A lysine on one of the target's strands stands out at this site, a positive charge beside a hydrophobic patch of leucines and a phenylalanine. The target is a CYTH domain-containing protein from Pseudomonadota, and the binder is a 76-residue minibinder. All structures and binding outcomes here are computed, and none is measured.

Target sequence: MNGSTPKYAHAEIERRWLVDLPAAGSLDGLPCCVIDDLYVADTRLRLRRMEDAASTVVFKFCKKYGGEDISEAIANLYLTEAQYRTLSGLPGQRVRKRRYAIAGGALDIYGGVSSLAIFEIEFATVAEAVSYRPPAFARVEVTRDPAYSGAALAVSRGVPAR

Starting binder: MDDHLYLVIKLDGKRYIWEIGPDGRVVSERVAPASAELRTTSPSETESPDSESSDYSISFYDASDILSDGDLELLR

The predicted pose of the binder on its target:
Amino acid sequence: MNGSTPKYAHAEIERRWLVDLPAAGSLDGLPCCVIDDLYVADTRLRLRRMEDAASTVVFKFCKKYGGEDISEAIANLYLTEAQYRTLSGLPGQRVRKRRYAIAGGALDIYGGVSSLAIFEIEFATVAEAVSYRPPAFARVEVTRDPAYSGAALAVSRGVPAR
Amino acid sequence: MDDHLYLVIKLDGKRYIWEIGPDGRVVSERVAPASAELRTTSPSETESPDSESSDYSISFYDASDILSDGDLELLR
């Protein structure tokens, strides 16, 4: 495979688990943000709006290049609001989640009739990722389960756009 | 300048050309009709739907993919 990774891409090394929310304790007072994602149809592109409790908003456009094992090359572009609005017309699946900072990682709660919670954490190296032991509330590892990828969750927990 | 990425977005009858700096931020942008052609040897990568009649496309180019000074001027 001779697809080149752009020089602005970098490795993302990440593990993910399903969460037992009662075991995580109270989330009150933890730093949190609301994330609105558009997973662009038939692509590996994600458009993201993040708003924290202080109303600071960040707009990102991410391309995932695939990778080996738990490491994936990704490119993050950072957009103005106007640029975000331009891309918001793309078709795909929209999903909203609330993200809490906890235990050195992120606990994402997807809404709906029954909530789904995913704990994810990034590592500087593969060695650190392999040796990591998650907190007790991180019950079932889903790092490589395609049903729990962000794109799959946008389908199962989100709504169609355009 | 030669280290920048160019993002060409065709959407809703328009073509957006975004020059992306090394920090991942857009440093210049232009808009042209979607019919305007950009000649390259090939895009580094393109994301679009599977259908032959695509309503949109998103192409990523580095500067070395641009074939002519006219095309570079369109990107500037």
């Amino acid at each position: 495979m001779n697809g080149s990774t752009p020089k602005y891409a970098h490795a993302e090394i990440e593990r993910r688990w399903l969460v037992d929310l009662p075991a995580a304790g109270s989330l009150d007072g933890l730093p949190c943000c609301v994330i609105d994602d558009l997973y662009v149809a038939d692509t590996r592109l994600r458009l993201r709006r993040m708003e924290d409790a202080a109303s600071t908003v960040v707009f990102k456009f991410c391309k995932k290049y695939g990778g080996e094992d738990i490491s994936e090359a990704i490119a993050n572009l950072y957009l103005t609001e106007a640029q975000y609005r331009t891309l918001s017309g793309l078709p795909g699946q929209r999903v909203r989640k609330r993200r809490y900072a906890i235990a050195g990682g992120a606990l994402d709660i997807y809404g709906g009739v029954s909530s789904l919670a995913i704990f994810e954490i990034e590592f500087a190296t593969v060695a650190e990722a392999v040796s990591y032991r998650p907190p007790a509330f991180a019950r079932v590892e889903v790092t490589r389960d395609p049903a729990y990828s962000g794109a799959a969750l946008a389908v199962s927990r989100g709504v169609p756009a355009r | 300048m030669d280290d920048h990425l160019y993002l060409v977005i065709k959407l809703d009858g328009k073509r957006y050309i975004w020059e992306i700096g090394p920090d991942g931020r857009v440093v210049s942008e232009r808009v042209a009709p979607a019919s305007a052609e950009l000649r390259t040897t090939s895009p580094s990568e393109t994301e679009s739907p599977d259908s032959e009649s695509s309503d949109y496309s998103i192409s990523f180019y580095d500067a070395s993919d641009i074939l002519s000074d006219g095309d570079l001027e369109l990107l500037r």

Each trial makes replacements in the incumbent, the best binder so far, and is judged against it.

Consider first Glu45Lys/Tyr56Met. The strand glutamate pairs with target Lys63 and hydrogen-bonds to target Tyr65, while the loop tyrosine touches target Ala41, Leu90 and Pro91. Predicted binding is about the same, so the incumbent stays. Binder Lys45 finds no steady partner, but Met56 still covers target Leu90 and Pro91, suggesting that this packing matters more than tyrosine's hydrogen bond to the target's Ala41 backbone.

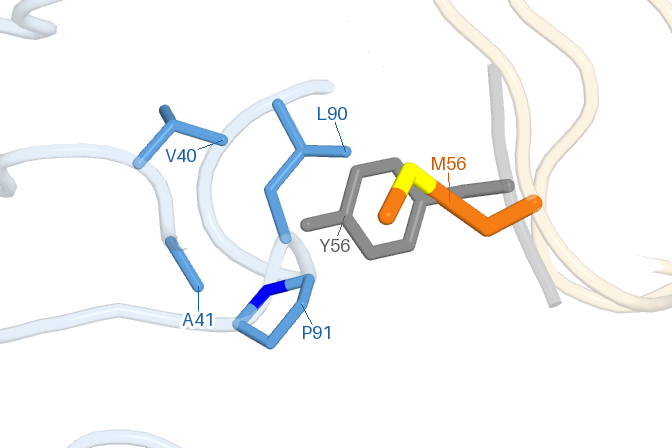
Tyr56Met near target Ala41, Leu90 and Pro91, with the old side chain gray, the new one orange and target residues blue. Throughout, dashed lines are the polar contacts of just the one model drawn; the text follows the consensus of the predictions, so the two can differ.

Ile9Val/Trp18Ser alters two strand residues that touch target Leu87, the tryptophan also covering Gln83 and Thr86 on the same helix. The variant is predicted to bind far less strongly than the incumbent. Valine keeps its contact, whereas serine offers only a hydrogen bond to target Gln83. Losing the broad indole ring is the likelier cause.

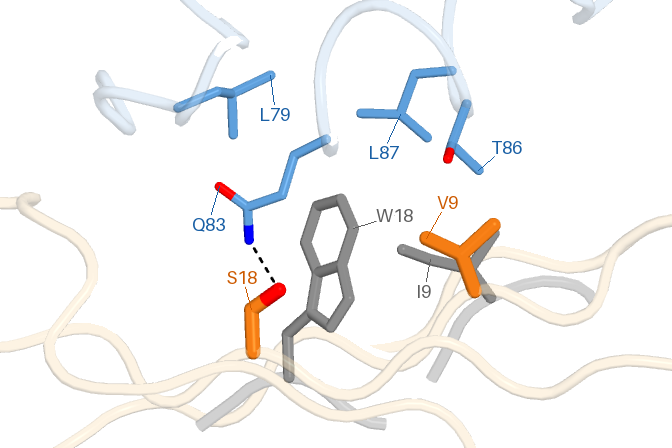
Trp18Ser and Ile9Val near target Gln83, Thr86 and Leu87.

Asp23Gly/Arg25Ser changes a binder loop whose arginine rests on target Tyr78 and whose aspartate only grazes it. Here the prediction is worse binding. Neither new residue makes much contact with the ring, so the long arginine may supply useful packing, though glycine could also loosen the loop.

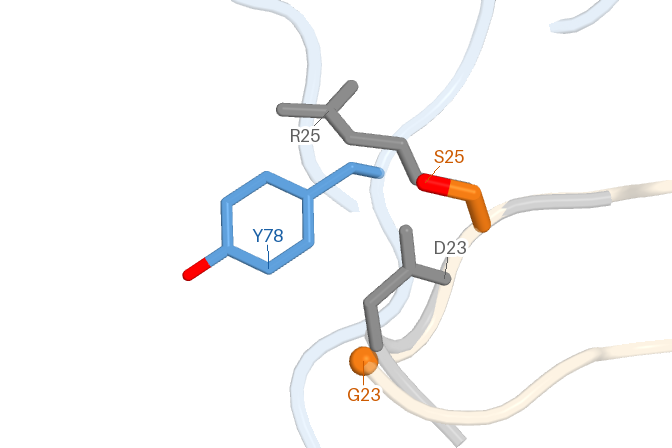
Arg25Ser and Asp23Gly beside target Tyr78.

Arg25Pro/Asp50Arg replaces that same arginine and a loop aspartate lying near the like charge of target Asp42. Introducing the pair lowers predicted affinity. Proline scarcely reaches target Tyr78, and the new arginine hardly meets target Asp42. Binder Val26 gains a backbone hydrogen bond to the tyrosine, which apparently fails to offset the lost packing.

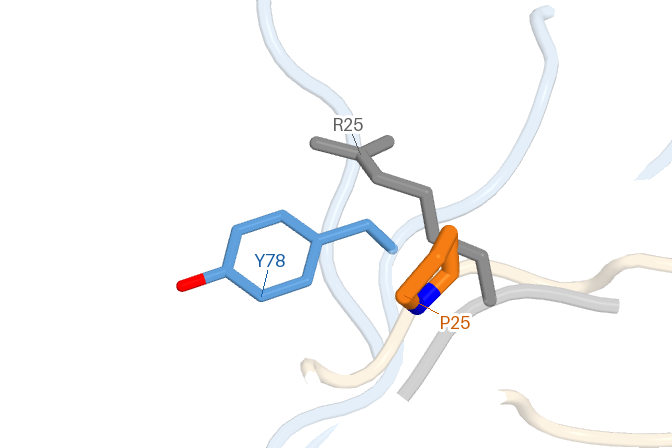
Arg25Pro beside target Tyr78.

Consider Leu7Ile/Ile58Met, at strand positions that both touch target Phe61, with the isoleucine also reaching target Leu45 and Leu90. Modelled binding worsens. Binder Ile7 loses the phenylalanine, Met58 loses target Leu90, and binder Phe60 leaves target Leu45. This patch seems to demand shape as well as hydrophobicity.

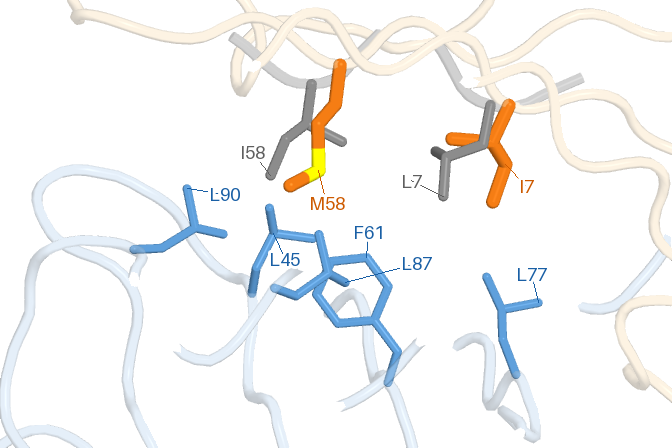
Ile58Met and Leu7Ile among target Leu45, Phe61, Leu77 and Leu90.

Leu7His/Val26Ser replaces the leucine against target Phe61 and a loop valine against target Gln83. The variant is expected to bind far less strongly than the incumbent. No reliable pose emerges, so contacts cannot explain the result, although burying polar histidine in a hydrophobic patch is a plausible cost.

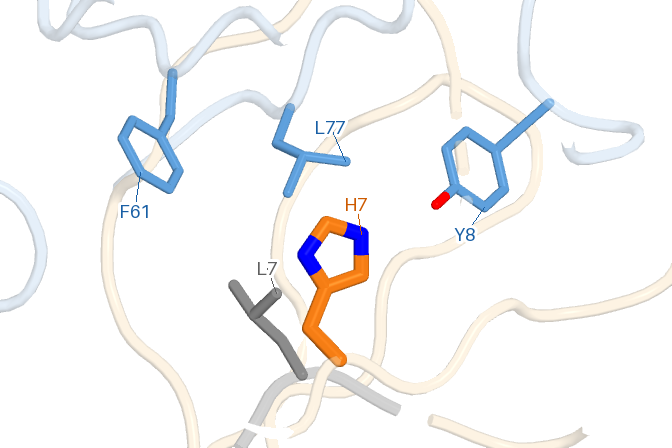
Leu7His, laid onto the earlier design's pose, near target Tyr8, Phe61 and Leu77.

Asp50Gln/Phe60Val neutralizes the charge near target Asp42 and shrinks a strand residue lying on target Leu45 and Lys63. The computed verdict is worse binding. Glutamine makes little contact, and valine touches target Tyr8 in place of the ring's two partners. That loss probably outweighs a new salt bridge from binder Asp62 to target Lys7.

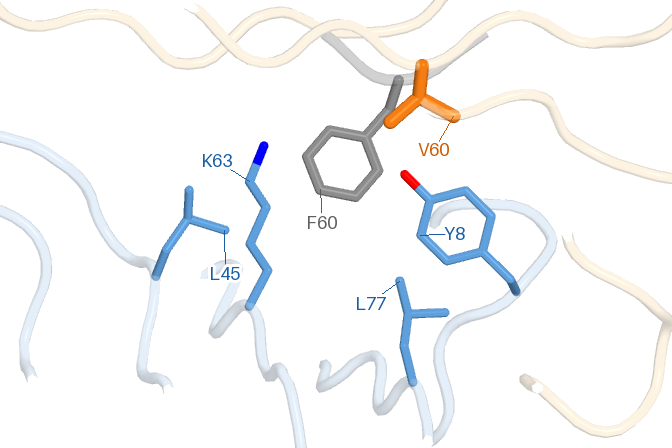
Phe60Val near target Tyr8, Leu45 and Lys63.

Ile9Phe/Gly24Phe enlarges the isoleucine on target Leu87 and a loop glycine whose backbone hydrogen-bonds to that of target Tyr78. Introducing both rings leaves predicted affinity about level, and neither is kept. The first adds target Thr86, and the second adds target Tyr8 and Tyr78 while preserving the backbone bond. Binder Ile58 loses target Phe61, perhaps cancelling the gains.

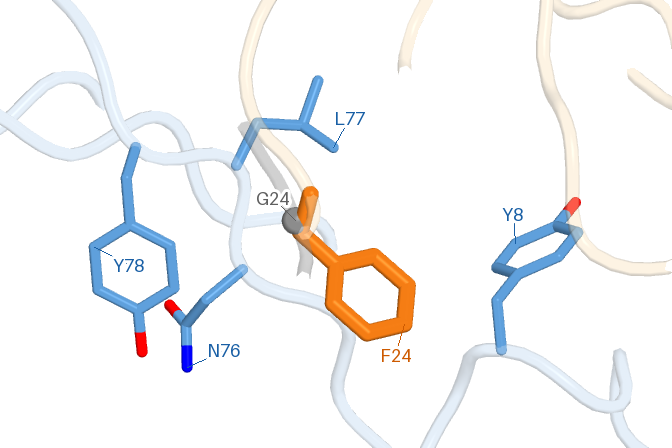
Gly24Phe near target Tyr8 and Tyr78.

Consider Glu45Asp/Asp62Pro, which shortens the acid facing target Lys63 and Tyr65 and replaces a strand aspartate with no steady partner. Predicted binding improves, and this variant becomes the incumbent. Binder Asp45 keeps both partners and adds a hydrogen bond to target Tyr8, against which binder Pro62 and Phe60 now also rest. Engaging that tyrosine is the likely benefit, though neither replacement can take sole credit.

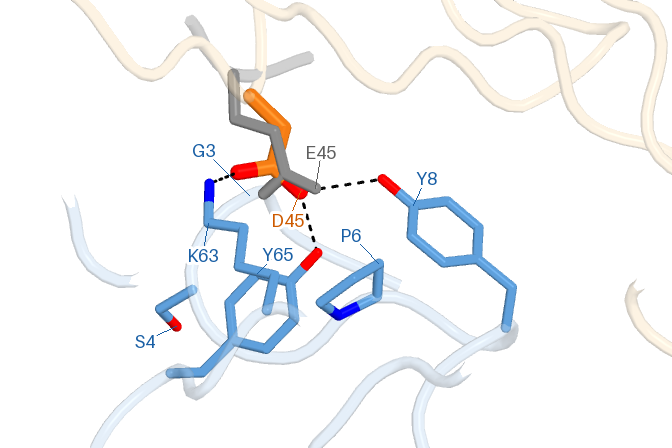
Glu45Asp near target Tyr8, Lys63 and Tyr65.

Ile58Tyr/Phe60Val changes strand neighbours that together cover target Tyr8, Leu45, Phe61, Lys63 and Leu90. The variant is modelled to bind far less strongly than the incumbent. It cannot be placed with confidence, so the reason is conjecture: tyrosine may crowd the patch while valine leaves a gap.

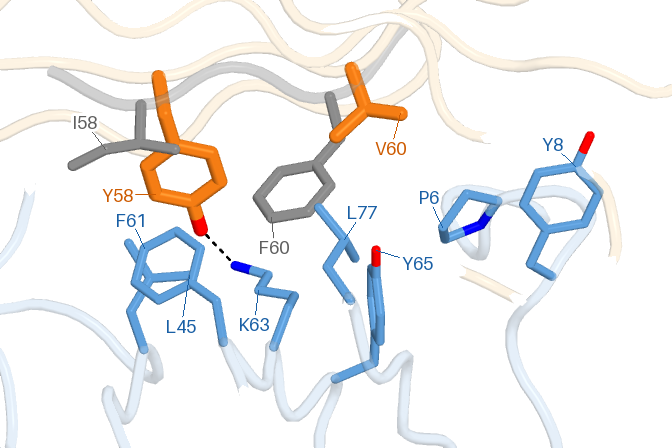
Ile58Tyr and Phe60Val near target Tyr8, Leu45, Phe61 and Lys63.

Gly24Asn/Pro49Met alters the glycine bonded to target Tyr78 and a loop proline that brushes target Asp42. The prediction is much the same binding, and the incumbent stays. Asparagine keeps the backbone bond and touches target Leu77, while methionine meets target Ala41 and Asp42. Binder position 24 probably tolerates different side chains because its hydrogen bond uses the backbone.

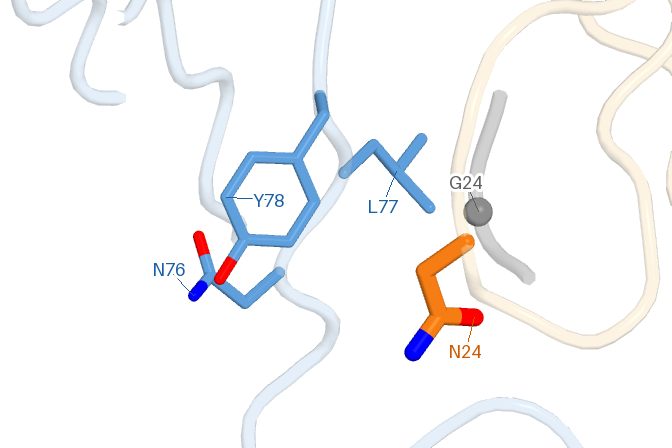
Gly24Asn beside target Asn76, Leu77 and Tyr78.

Ser54Glu/Asp55Ser changes two loop residues that lack steady target contacts. Introducing them raises predicted affinity, and both are carried forward in a new incumbent. Binder Glu54 lies against target Pro91 and forms a salt bridge with target Arg162. Binder Ser55 stays unengaged, and Tyr56 loses its hydrogen bond. The glutamate's reach plausibly explains the gain, but it is not tested alone.

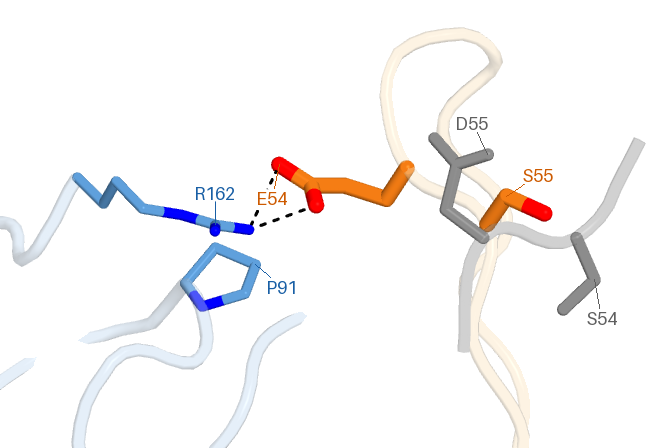
Ser54Glu and Asp55Ser near target Pro91 and Arg162, with the old binder laid onto the new pose.

Consider Ile20Met/Asp50Pro, replacing a strand residue on target Leu77 and the acid now touching target Asp42. Modelled binding hardly moves, so the incumbent stands. Both new residues keep those partners. Relief of charge repulsion may balance losses elsewhere, including the salt bridge to target Arg162, or that bridge may contribute little.

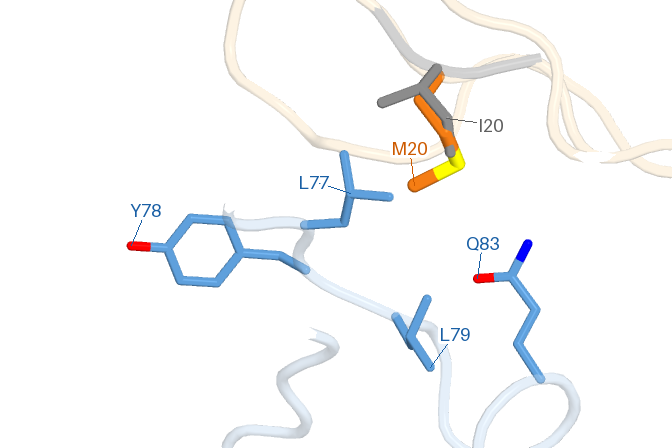
Ile20Met near target Leu77, Tyr78 and Leu79.

Leu11Arg/Asp45Tyr replaces a strand leucine on target Thr86 and Leu90 and the acid linking target Tyr8, Lys63 and Tyr65. The variant is predicted to bind far less strongly than the incumbent. Arginine retains only target Leu90, tyrosine loses all the acid's partners, and binder Glu47 stops packing against target Lys63. Since lysine was tolerated at binder position 45, lost charge alone is an unlikely explanation, and tyrosine's bulk or the arginine may contribute.

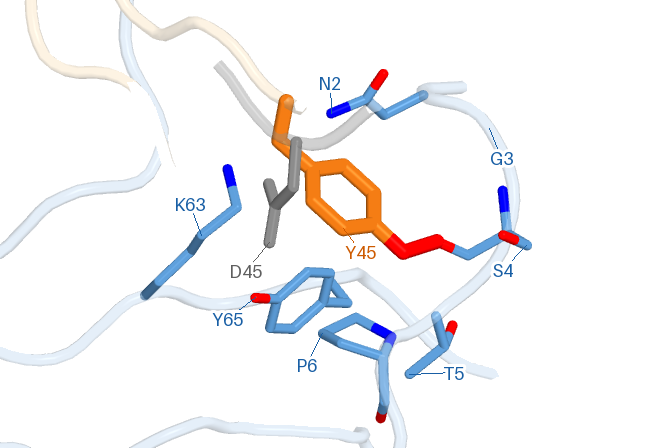
Asp45Tyr near target Asn2, Pro6, Lys63 and Tyr65.

Glu29Met/Tyr56Leu changes a strand glutamate now hydrogen-bonded to target Gln83 and the tyrosine over target Leu90 and Pro91. Here computed binding is far worse. Methionine touches the glutamine without bonding to it, and leucine reaches only target Leu90. Binder Glu54 also loses both partners, suggesting that the loop's hold around target Pro91 has slipped.

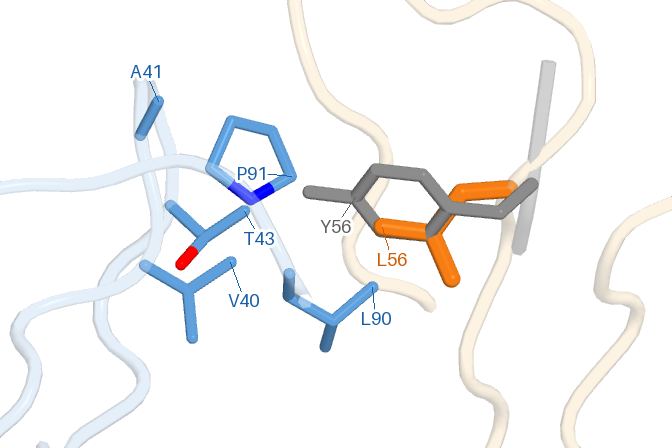
Tyr56Leu near target Ala41, Leu90 and Pro91.

Glu29Val/Glu47Arg replaces the same partner of target Gln83 and a strand glutamate that pairs with target Lys63, touches target Thr43 and Leu45, and hydrogen-bonds to the target's Arg44 backbone. Introducing them sharply lowers predicted affinity. Valine only skims the glutamine, and arginine has no steady contact. Reversing the charge beside the lysine is a likely cost, although both trials that remove binder Glu29 fare badly.

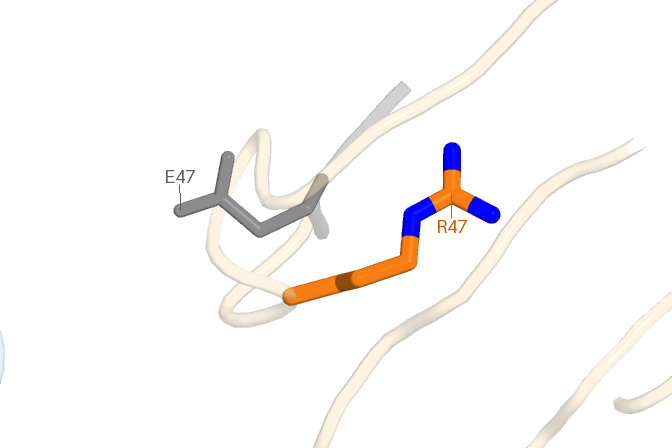
Glu47Arg, with the old binder laid onto the new pose and no target residue close enough to draw.

Consider Tyr56Trp/Pro62Ile, where the tyrosine covers target Leu90 and Pro91 and the proline meets target Tyr8. Predicted binding worsens. Isoleucine preserves its contact, but tryptophan settles against target Val40, Thr43 and Leu90. Neither it nor binder Glu54 now rests on target Pro91, again pointing to that contact as useful.

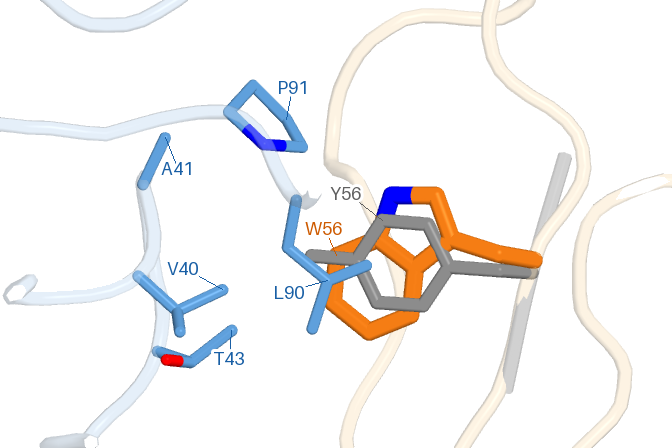
Tyr56Trp among target Val40, Thr43, Leu90 and Pro91.

Trp18His/Ser44Tyr replaces the tryptophan spanning target Leu79, Gln83, Thr86 and Leu87 and a loop serine with no steady partner. The variant is expected to bind far less strongly than the incumbent. Its pose is too uncertain to show contacts, but as with serine at binder position 18, a smaller polar residue probably cannot cover the helix.

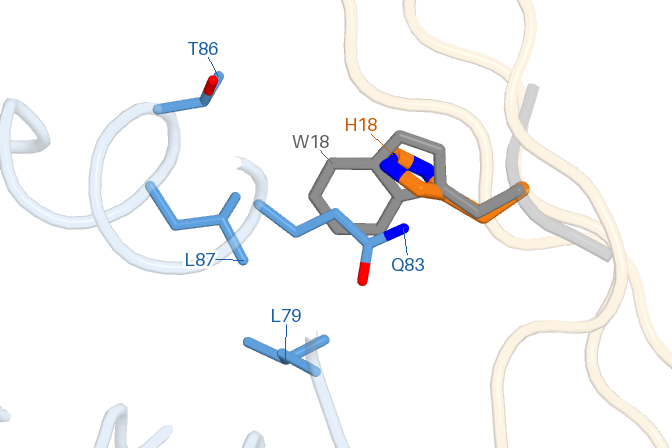
Trp18His near target Leu79, Gln83, Thr86 and Leu87.

The best design overall carries Glu45Asp/Ser54Glu/Asp55Ser/Asp62Pro. It is predicted to bind better than the starting binder, with a confidently modelled interface.

Final binder: MDDHLYLVIKLDGKRYIWEIGPDGRVVSERVAPASAELRTTSPSDTESPDSESESYSISFYPASDILSDGDLELLR

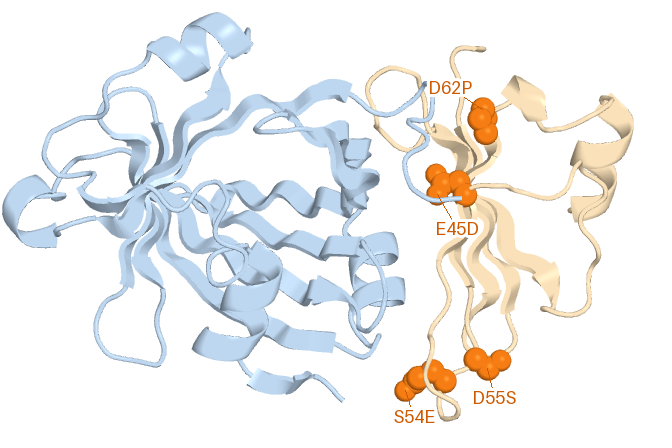
The final complex, with the target pale blue, the binder pale orange and side chains that differ from the start as orange spheres.

The predictions favor a closely fitted hydrophobic face, with binder Trp18 across the target helix and binder Leu7, Ile58 and Phe60 over the patch around target Leu45 and Phe61. Beside it, they favor acids at binder positions 45 and 47 facing target Lys63, with binder Asp45 and Pro62 engaging target Tyr8. At the edges, they favor binder Arg25 on target Tyr78, binder Glu29 on target Gln83, and binder Glu54 with tyrosine or methionine at position 56 on target Pro91. Binder positions 20, 24 and 49 appear more forgiving. Because every replacement was tested in a pair, these assignments remain inferences. The changes to avoid, by the same predictions, are shrinking the central aromatics, reshaping the hydrophobic face or making it polar, placing a positive charge at binder position 47, and giving up contact with target Pro91.